Biochemist: The target is a DUF2249 domain-containing protein from Oceanospirillales, possibly just one domain of it: MAAIELDLSELEPPQPWEQVVEQLPRLNQGDWLQLWHHRDPIPLWGLLDRLQLQYRCLARETLSPALAATLGNPPSRARYWVLVWNPADPVVAEQCLALLSR

The starting antibody Fv, with heavy chain (HC) and light chain (LC), is: VH: EVQLQQSGAELVKPGASVKLSCTASGFTYTVTKDHWVKQRPEQGLEWIGRIIQQVDNIKYDPKFQGKATITADTSSNAAYLQLSSLTSEDTAVYFCARLKGKKDYWGQGTLVTVSS VL: DIVLTQSPASLAVSLGQRATISCRASESFSSNGISYMHWYQQKPGQPPKLLIYRASNLQSGIPTRFSGSGSRTDFTLTINPVEADDVATYYCQQEQTSGTAFGGGTKLEIK

In silico complex, binder last:
């Protein structure tokens, strides 16, 4: 059980989409996904909804001090942080919600 | 439990095409990644490509672009590998695999023999 | 372009001794310190069988005499002690966002 971290902030379409898609099968195995992105990845939400995954997208400037300290130094071009998890896994869901409440 | 059943051996002529199948049985819960792997006689494993059926997303090793075509049929829980313009270099066992990190499923392999 | 270089290509080891198989990746792929390098065993006429996943995790049902270590680009499979049932070919495999690759294989024999 671990966070899968992707820095998408230097990538152009379709590369961010393809990198996320490549990792989605691992969410079956107690992992969750954390993304840094340079823009709001609006096309991703339809995909995640269809696959019955949960997510939160936070603008970098809206991260709480506690969460920001936990995440460390974001990539210089990142403007958004995205968390994606499988809600059918209660252990992962509890951990992701705890992370978000910091 | 998931099992992968592959189609039977093929004996084909050079220049022809062949389509191999891999059918999953058992419970399928979420997004899956189905791989195709080539193994020539007494040689190592070569990754051909993979499909993520639930999002219809396909990637190939550049070496197999133009040679291999991966498709799937979600209604029958099957993946397919089509090989075109066959030569003796295509004589190999072809495996399908569903690689889930902590638990892998492999088909039994399909032998393709290209007779010159 | 993922390239995995395994060494040695073949290895002969006495029963009861240690076998060490090396895999070097041309590029690393990791997340939170997790390396997506896996080790497989293959016997003639059979599909590959997963031994070690994510560099060092022993697959369920695999004897504890198999172990994996390494990080980034350098990985090792260790079999200690070697038993007769271990005669097989061993492959490393790395997952990356650009695709996946297998190493060239290492044949293990009993001398």
């Amino acid at each position: 059980m671990a966070a899968i971290e992707l820095d998408l902030s230097e990538l152009e379409p379709p590369q961010p989409w393809e990198q996320v898609v490549e990792q989605l099968p691992r969410l079956n195995q107690g992992d969750w996904l954390q993304l840094w992105h340079h823009r709001d990845p609006i096309p991703l939400w339809g995909l995640l909804d269809r696959l019955q995954l949960q997510y939160r997208c936070l603008a970098r400037e809206t991260l709480s001090p506690a969460l920001a300290a936990t995440l460390g130094n974001p990539p210089s071009r990142a403007r958004y942080w995205v968390l994606v998890w499988n809600p059918a896994d209660p252990v992962v869901a509890e951990q992701c919600l705890a992370l978000l409440s910091r | 439990e998931v099992q992968l059943q592959q189609s039977g051996a093929e004996l084909v002529k050079p220049g022809a095409s062949v389509k191999l199948s891999c059918t999953a049985s058992g419970f399928t819960y979420t997004v899956t990644k189905d791989h195709w792997v080539k193994q020539r006689p007494e040689q190592g494993l070569e990754w051909i490509g993979r499909i993520i059926q639930q999002v219809d997303n396909i990637k190939y090793d550049p070496k197999f672009q133009g040679k291999a075509t991966i498709t799937a049929d979600t209604s029958s829980n099957a993946a397919y590998l089509q090989l075109s313009s066959l030569t003796s270099e295509d004589t190999a066992v072809y495996f399908c695999a569903r690689l889930k990190g902590k638990k892998d499923y492999w088909g039994q392999g399909t032998l393709v023999t290209v007779s010159s | 372009d993922i390239v995995l270089t395994q060494s040695p290509a073949s290895l002969a080891v006495s029963l009861g001794q240690r076998a060490t198989i090396s895999c070097r990746a041309s590029e690393s792929f990791s997340s939170n310190g997790i390396s997506y390098m896996h080790w497989y065993q293959q016997k003639p006429g059979q599909p590959p069988k997963l031994l070690i996943y994510r560099a060092s995790n022993l697959q369920s049902g695999i004897p504890t005499r198999f172990s994996g270590s390494g990080s980034r680009t350098d990985f090792t499979l260790t079999i200690n002690p070697v038993e007769a049932d271990d005669v097989a070919t061993y492959y490393c495999q790395q997952e990356q966002t650009s695709g996946t690759a297998f190493g060239g294989g290492t044949k293990l024999e009993i001398k």

Structural biologist: However plausible they look, all the structures and binding effects here are computed, not measured.

Biochemist: Numbering each chain sequentially, what does LC T97I do in the first trial?

Structural biologist: It leaves the predicted chance of binding about the same, so we keep the starting design. In CDR-L3, Thr97 rests against Gln19 on a target helix. Ile also reaches target Glu22, while LC Ile34 loses target Ala2. These polar neighbours probably offer a hydrophobic side chain little reward.

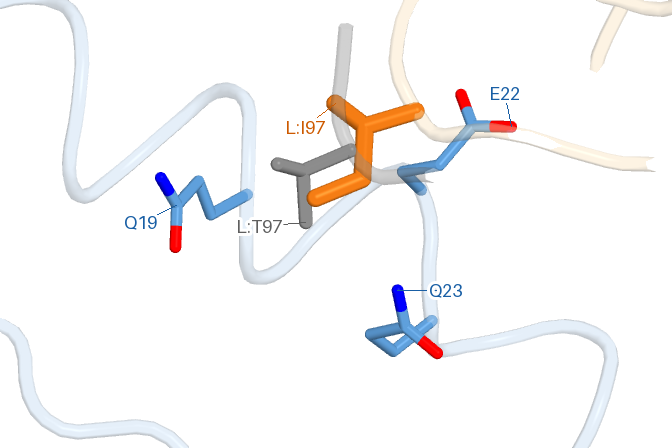
LC T97I near target Gln19, Glu22 and Gln23, with the old side chain gray, the new one orange and target residues blue. Here and below, any dashes link polar atoms that lie close in one sampled model; some don't hold up in repeat predictions, and the text doesn't count them.

Biochemist: What about LC Y36W, in CDR-L1?

Structural biologist: By the model, that design is more likely to bind, and it becomes the working design. Both rings lie against target Arg26, and LC Ile34 again loses target Ala2. The broader indole may make a better platform for arginine's flat, charged end.

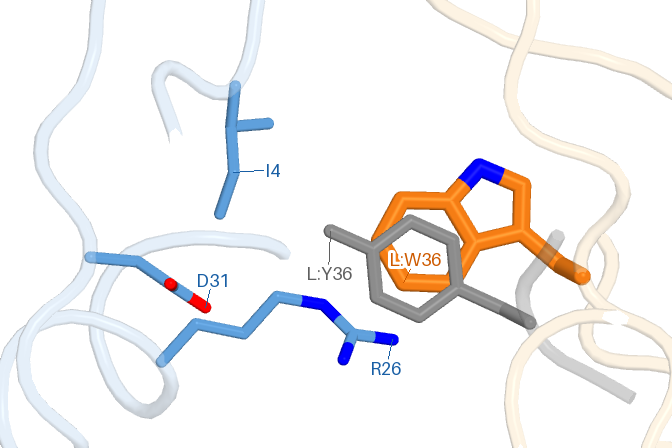
LC Y36W with target Ile4, Arg26 and Asp31.

Biochemist: And HC Y29V?

Structural biologist: Binding is predicted to be less likely, so Tyr29 stays. This CDR-H1 ring leans on target Asn28. Valine may be too short to replace it, but the variant has no reliable pose to check.

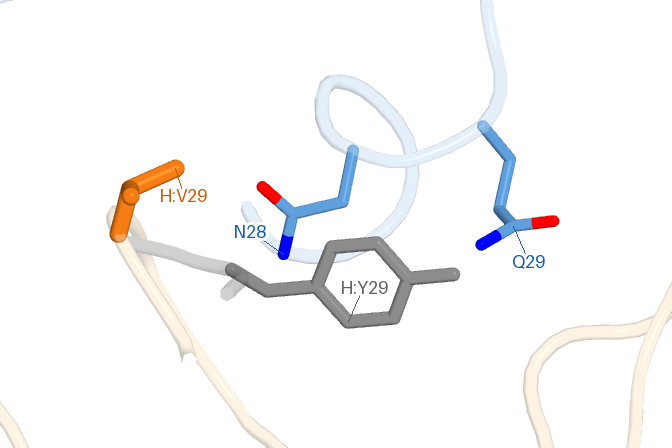
HC Y29V beside target Asn28 and Gln29.

Biochemist: How do HC V31L and HC N57L fare together?

Structural biologist: The model finds the pair far less likely to bind, and we keep neither. Val31 nestles against target Leu24, Pro25 and Leu51, with its backbone hydrogen-bonded to target Asn28. Asn57, in CDR-H2, touches target Val21. The variant's placement is uncertain, and either leucine could be responsible.

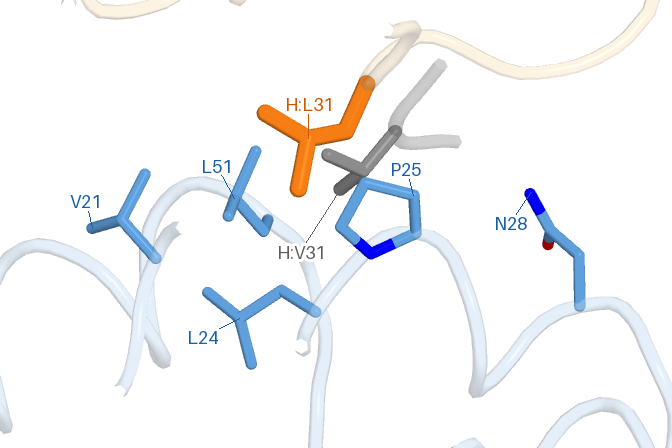
HC V31L among target Val21, Leu24, Pro25, Asn28 and Leu51.

Biochemist: Suppose we combine HC G101P with LC E95Q.

Structural biologist: Binding becomes far less likely in the model, so both are dropped. Gly101 in CDR-H3 only grazes target Arg26, whereas Glu95 forms a salt bridge with it. Glutamine removes that charge and proline restricts the backbone. Either might matter, and no dependable pose emerges.

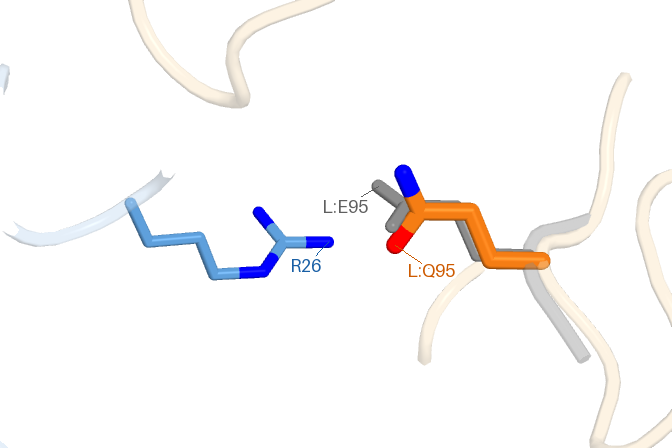
LC E95Q near target Arg26, with the variant laid onto the earlier design's pose.

Biochemist: What comes of HC I52V with LC N32D?

Structural biologist: This pair is also far less likely to bind, by the model, and is discarded. Ile52 covers target Val21 and Pro25, and Asn32 sits against target Glu5. Valine could shrink the hydrophobic contact, and aspartate could repel the glutamate, but without a trustworthy pose or separate changes these remain guesses.

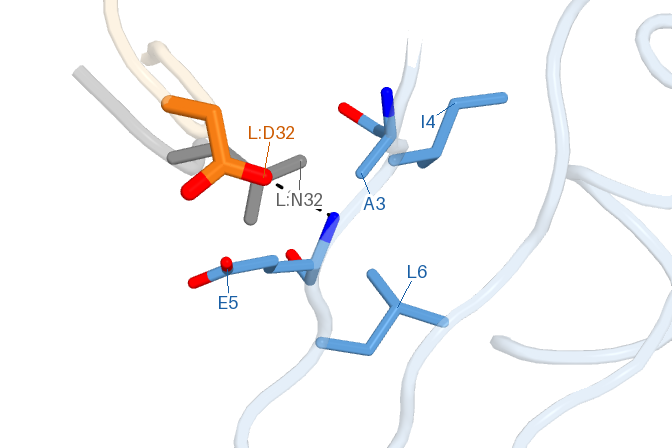
LC N32D alongside target Ala3, Ile4, Glu5 and Leu6.

Biochemist: And HC K33M with HC K100R?

Structural biologist: The predicted likelihood of binding hardly moves, so the working design stands. Met33 keeps lysine's contact with target Pro25 but gives up its salt bridge and hydrogen bond to target Glu22. Lys100 touches target Gln29; Arg100 instead bridges to Glu22 and hydrogen-bonds through its backbone to target Arg26, whose like charge is close. One positive partner for Glu22 may be standing in for another.

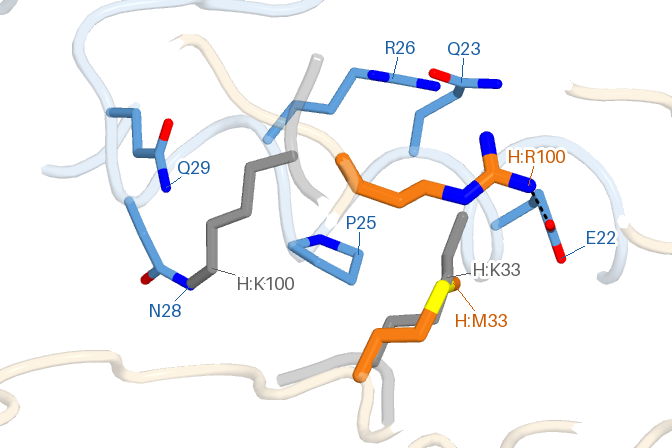
HC K100R and HC K33M around target Glu22, Pro25, Arg26 and Gln29.

Biochemist: What does HC N57Y do alone?

Structural biologist: It makes binding far less likely, by the model, and Asn57 stays. Its contact with target Val21 gives way to an unresolved pose. Perhaps larger side chains fit poorly here, which would also agree with the earlier leucine pair.

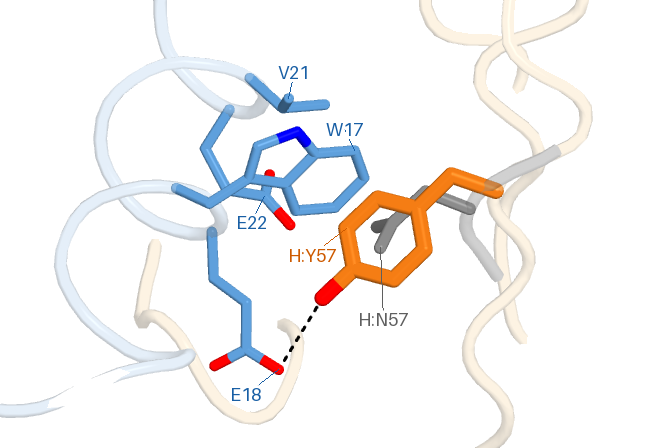
HC N57Y near target Trp17, Glu18, Val21 and Glu22.

Biochemist: How about LC N32S together with LC T97N?

Structural biologist: The model rates this more likely to bind, and both enter the working design. Where Asn32 simply touches target Glu5, serine hydrogen-bonds to its backbone and also meets target Ile4. Asn97 keeps threonine's contact with target Gln19, while HC Lys33 ends up near the like-charged target Arg26. The hydrogen bond to the strand may help, though neither change can be credited alone.

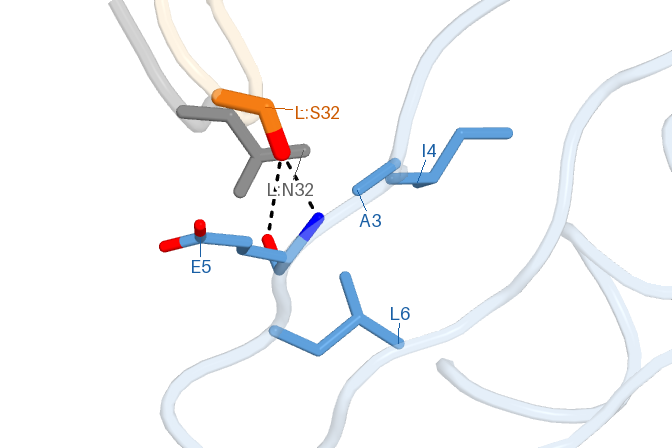
LC N32S along target Ala3, Ile4, Glu5 and Leu6.

Biochemist: What happens with HC K102R and LC G33I?

Structural biologist: Predicted binding becomes more likely again, and we carry both forward. Arg102 preserves lysine's salt bridge to target Asp31, trading contacts with target Gln29 for target Met1. Ile33 just brushes target Glu5, where glycine has no steady contact. Nearby, LC Ser31 gains hydrogen bonds to target Asp7 and Gln19, and LC Ile34 meets target Ile4, while LC Ser32 loosens from the strand. The benefit could come from the arginine, a resettled CDR-L1, or both.

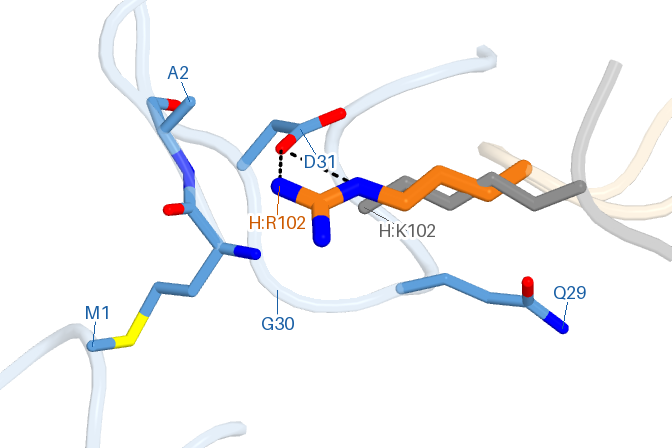
HC K102R with target Met1, Gln29, Gly30 and Asp31.

Biochemist: And HC V31I?

Structural biologist: It is about as likely to bind, by the model, so we retain valine. Isoleucine keeps the hydrophobic contacts and the backbone bond to target Asn28, and extends to target Leu53. The patch seems to accept the extra carbon without rewarding it.

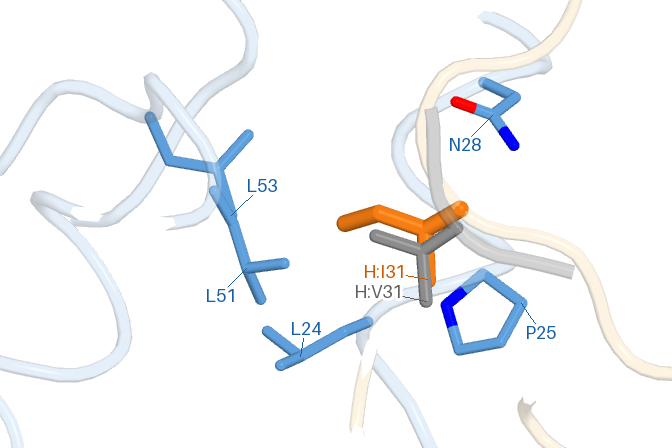
HC V31I among target Leu24, Pro25, Asn28, Leu51 and Leu53.

Biochemist: What about LC S32G?

Structural biologist: That is more likely to bind in the model, and Gly32 joins the working design. Serine only skims target Glu5 and Leu6, and glycine skims Glu5. LC Ser31 loses its bonds to target Asp7 and Gln19, and LC Trp36 loses target Gln23, so the contacts don't explain the gain. Glycine may let the loop adopt an easier backbone shape.

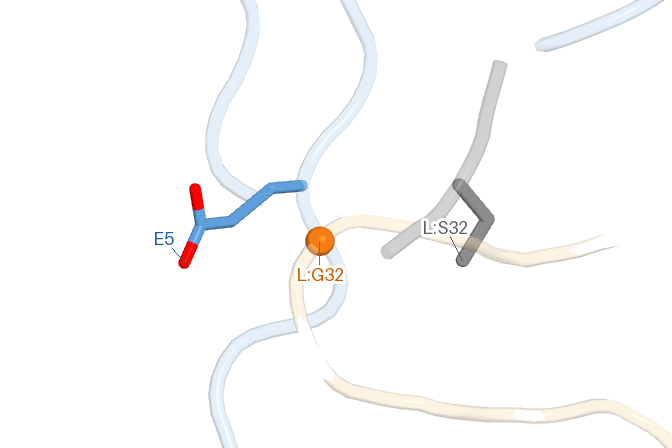
LC S32G by target Glu5, with the old binder laid onto the new pose.

Biochemist: Now take HC V31I with LC W36Y.

Structural biologist: The model makes that combination less likely to bind, and neither is kept. Ile31 again adds target Leu53. Tyr36 stays against target Arg26 and hydrogen-bonds to target Gln23, but lacks tryptophan's contact with target Ile4. Since V31I alone was neutral in an earlier working design, I suspect the smaller ring.

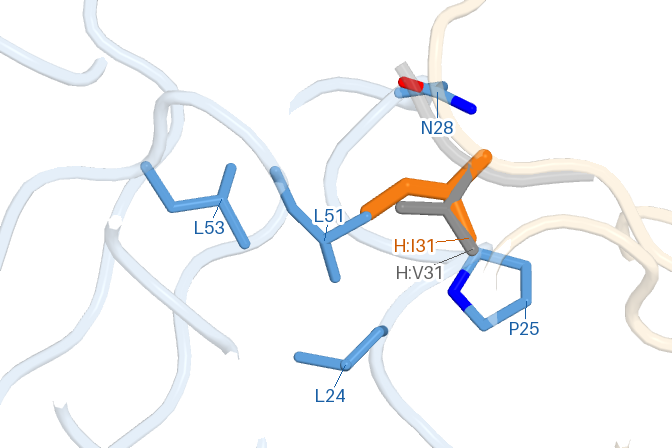
HC V31I with target Leu24, Pro25, Asn28, Leu51 and Leu53.

Biochemist: What does LC N97I give?

Structural biologist: A design less likely to bind, by the model, so Asn97 remains. Isoleucine keeps target Gln19 and adds target Glu18 and Glu22, and the HC picks up contacts too. Yet a greasy group against glutamates may cost them water without offering hydrogen bonds. Isoleucine only matched threonine earlier, so the preference may be for asparagine specifically.

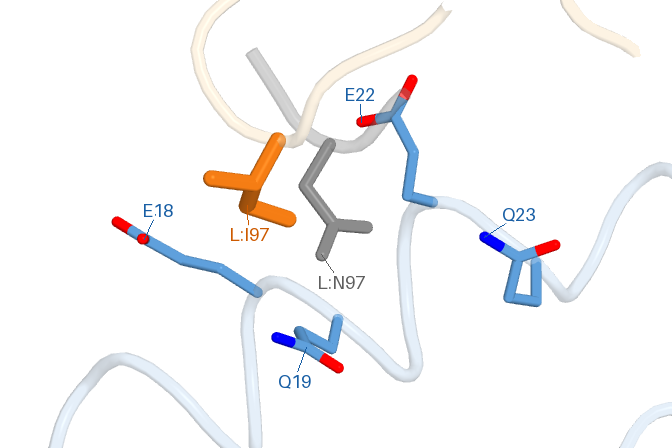
LC N97I facing target Glu18, Gln19, Glu22 and Gln23.

Biochemist: And LC R54Q, in CDR-L2?

Structural biologist: Binding is far less likely according to the model, and we keep arginine. Its salt bridge to target Asp31 disappears, leaving glutamine only faintly touching target Arg26. LC Glu95 also loses its bridge to Arg26, and LC Trp36 loses target Ile4. That suggests Arg54 helps seat the surrounding light chain.

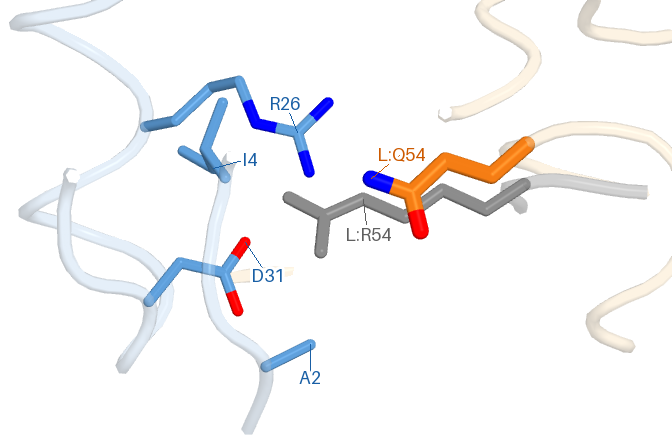
LC R54Q with target Ala2, Ile4, Arg26 and Asp31.

Biochemist: What about LC W36Y by itself?

Structural biologist: By the model it is far less likely to bind, so Trp36 stays. Tyrosine still meets target Arg26 but not target Ile4, and a new contact between HC Lys100 and target Gln29 doesn't compensate. Swaps in both directions favor tryptophan, probably for its larger surface.

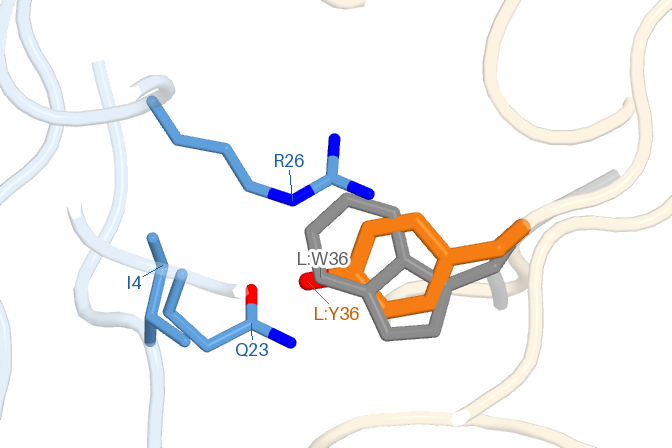
LC W36Y with target Ile4, Gln23 and Arg26.

Biochemist: Which design comes out best overall?

Structural biologist: The one carrying HC K102R and LC N32G, G33I, Y36W and T97N. The model places it confidently and finds it far more likely to bind than the start.

Its sequence is: VH: EVQLQQSGAELVKPGASVKLSCTASGFTYTVTKDHWVKQRPEQGLEWIGRIIQQVDNIKYDPKFQGKATITADTSSNAAYLQLSSLTSEDTAVYFCARLKGRKDYWGQGTLVTVSS VL: DIVLTQSPASLAVSLGQRATISCRASESFSSGIISWMHWYQQKPGQPPKLLIYRASNLQSGIPTRFSGSGSRTDFTLTINPVEADDVATYYCQQEQNSGTAFGGGTKLEIK

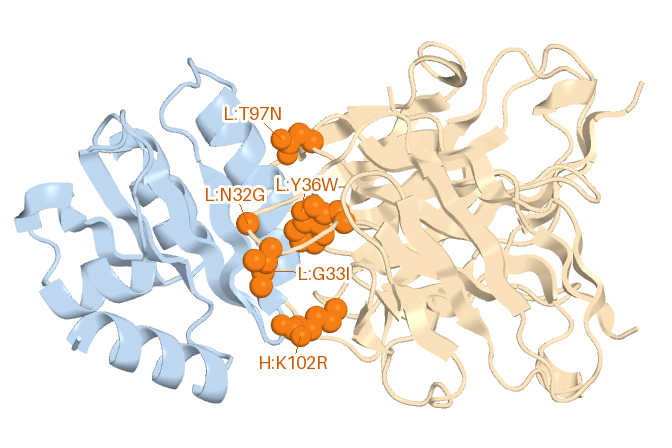
The whole final complex, with the target pale blue, the binder pale orange and side chains that differ from the start as orange spheres.

Biochemist: So what does this target want from a binder?

Structural biologist: The predictions favor matched charges around a compact hydrophobic patch. Target Asp31 takes positive partners, LC Arg54 and HC Arg102, with the evidence clearest for Arg54. Target Glu22 pairs with HC Lys33, Arg50 and Lys59. Target Arg26 gets an acid, LC Glu95, and a broad aromatic, LC Trp36, which also covers target Ile4 alongside LC Ile34.

Branched hydrophobic side chains at HC 31 and 52 suit target Val21, Leu24, Pro25 and Leu51, with Val or Ile serving at 31. The predictions also favor tyrosine at HC 29 against target Asn28, asparagine at HC 57 and LC 97, and glycine at LC 32.

They argue against neutralizing LC Arg54, shrinking the rings at LC 36 or HC 29, putting tyrosine at HC 57, or placing isoleucine at LC 97 among the target's glutamates. Extra contacts alone don't make predicted binding more likely.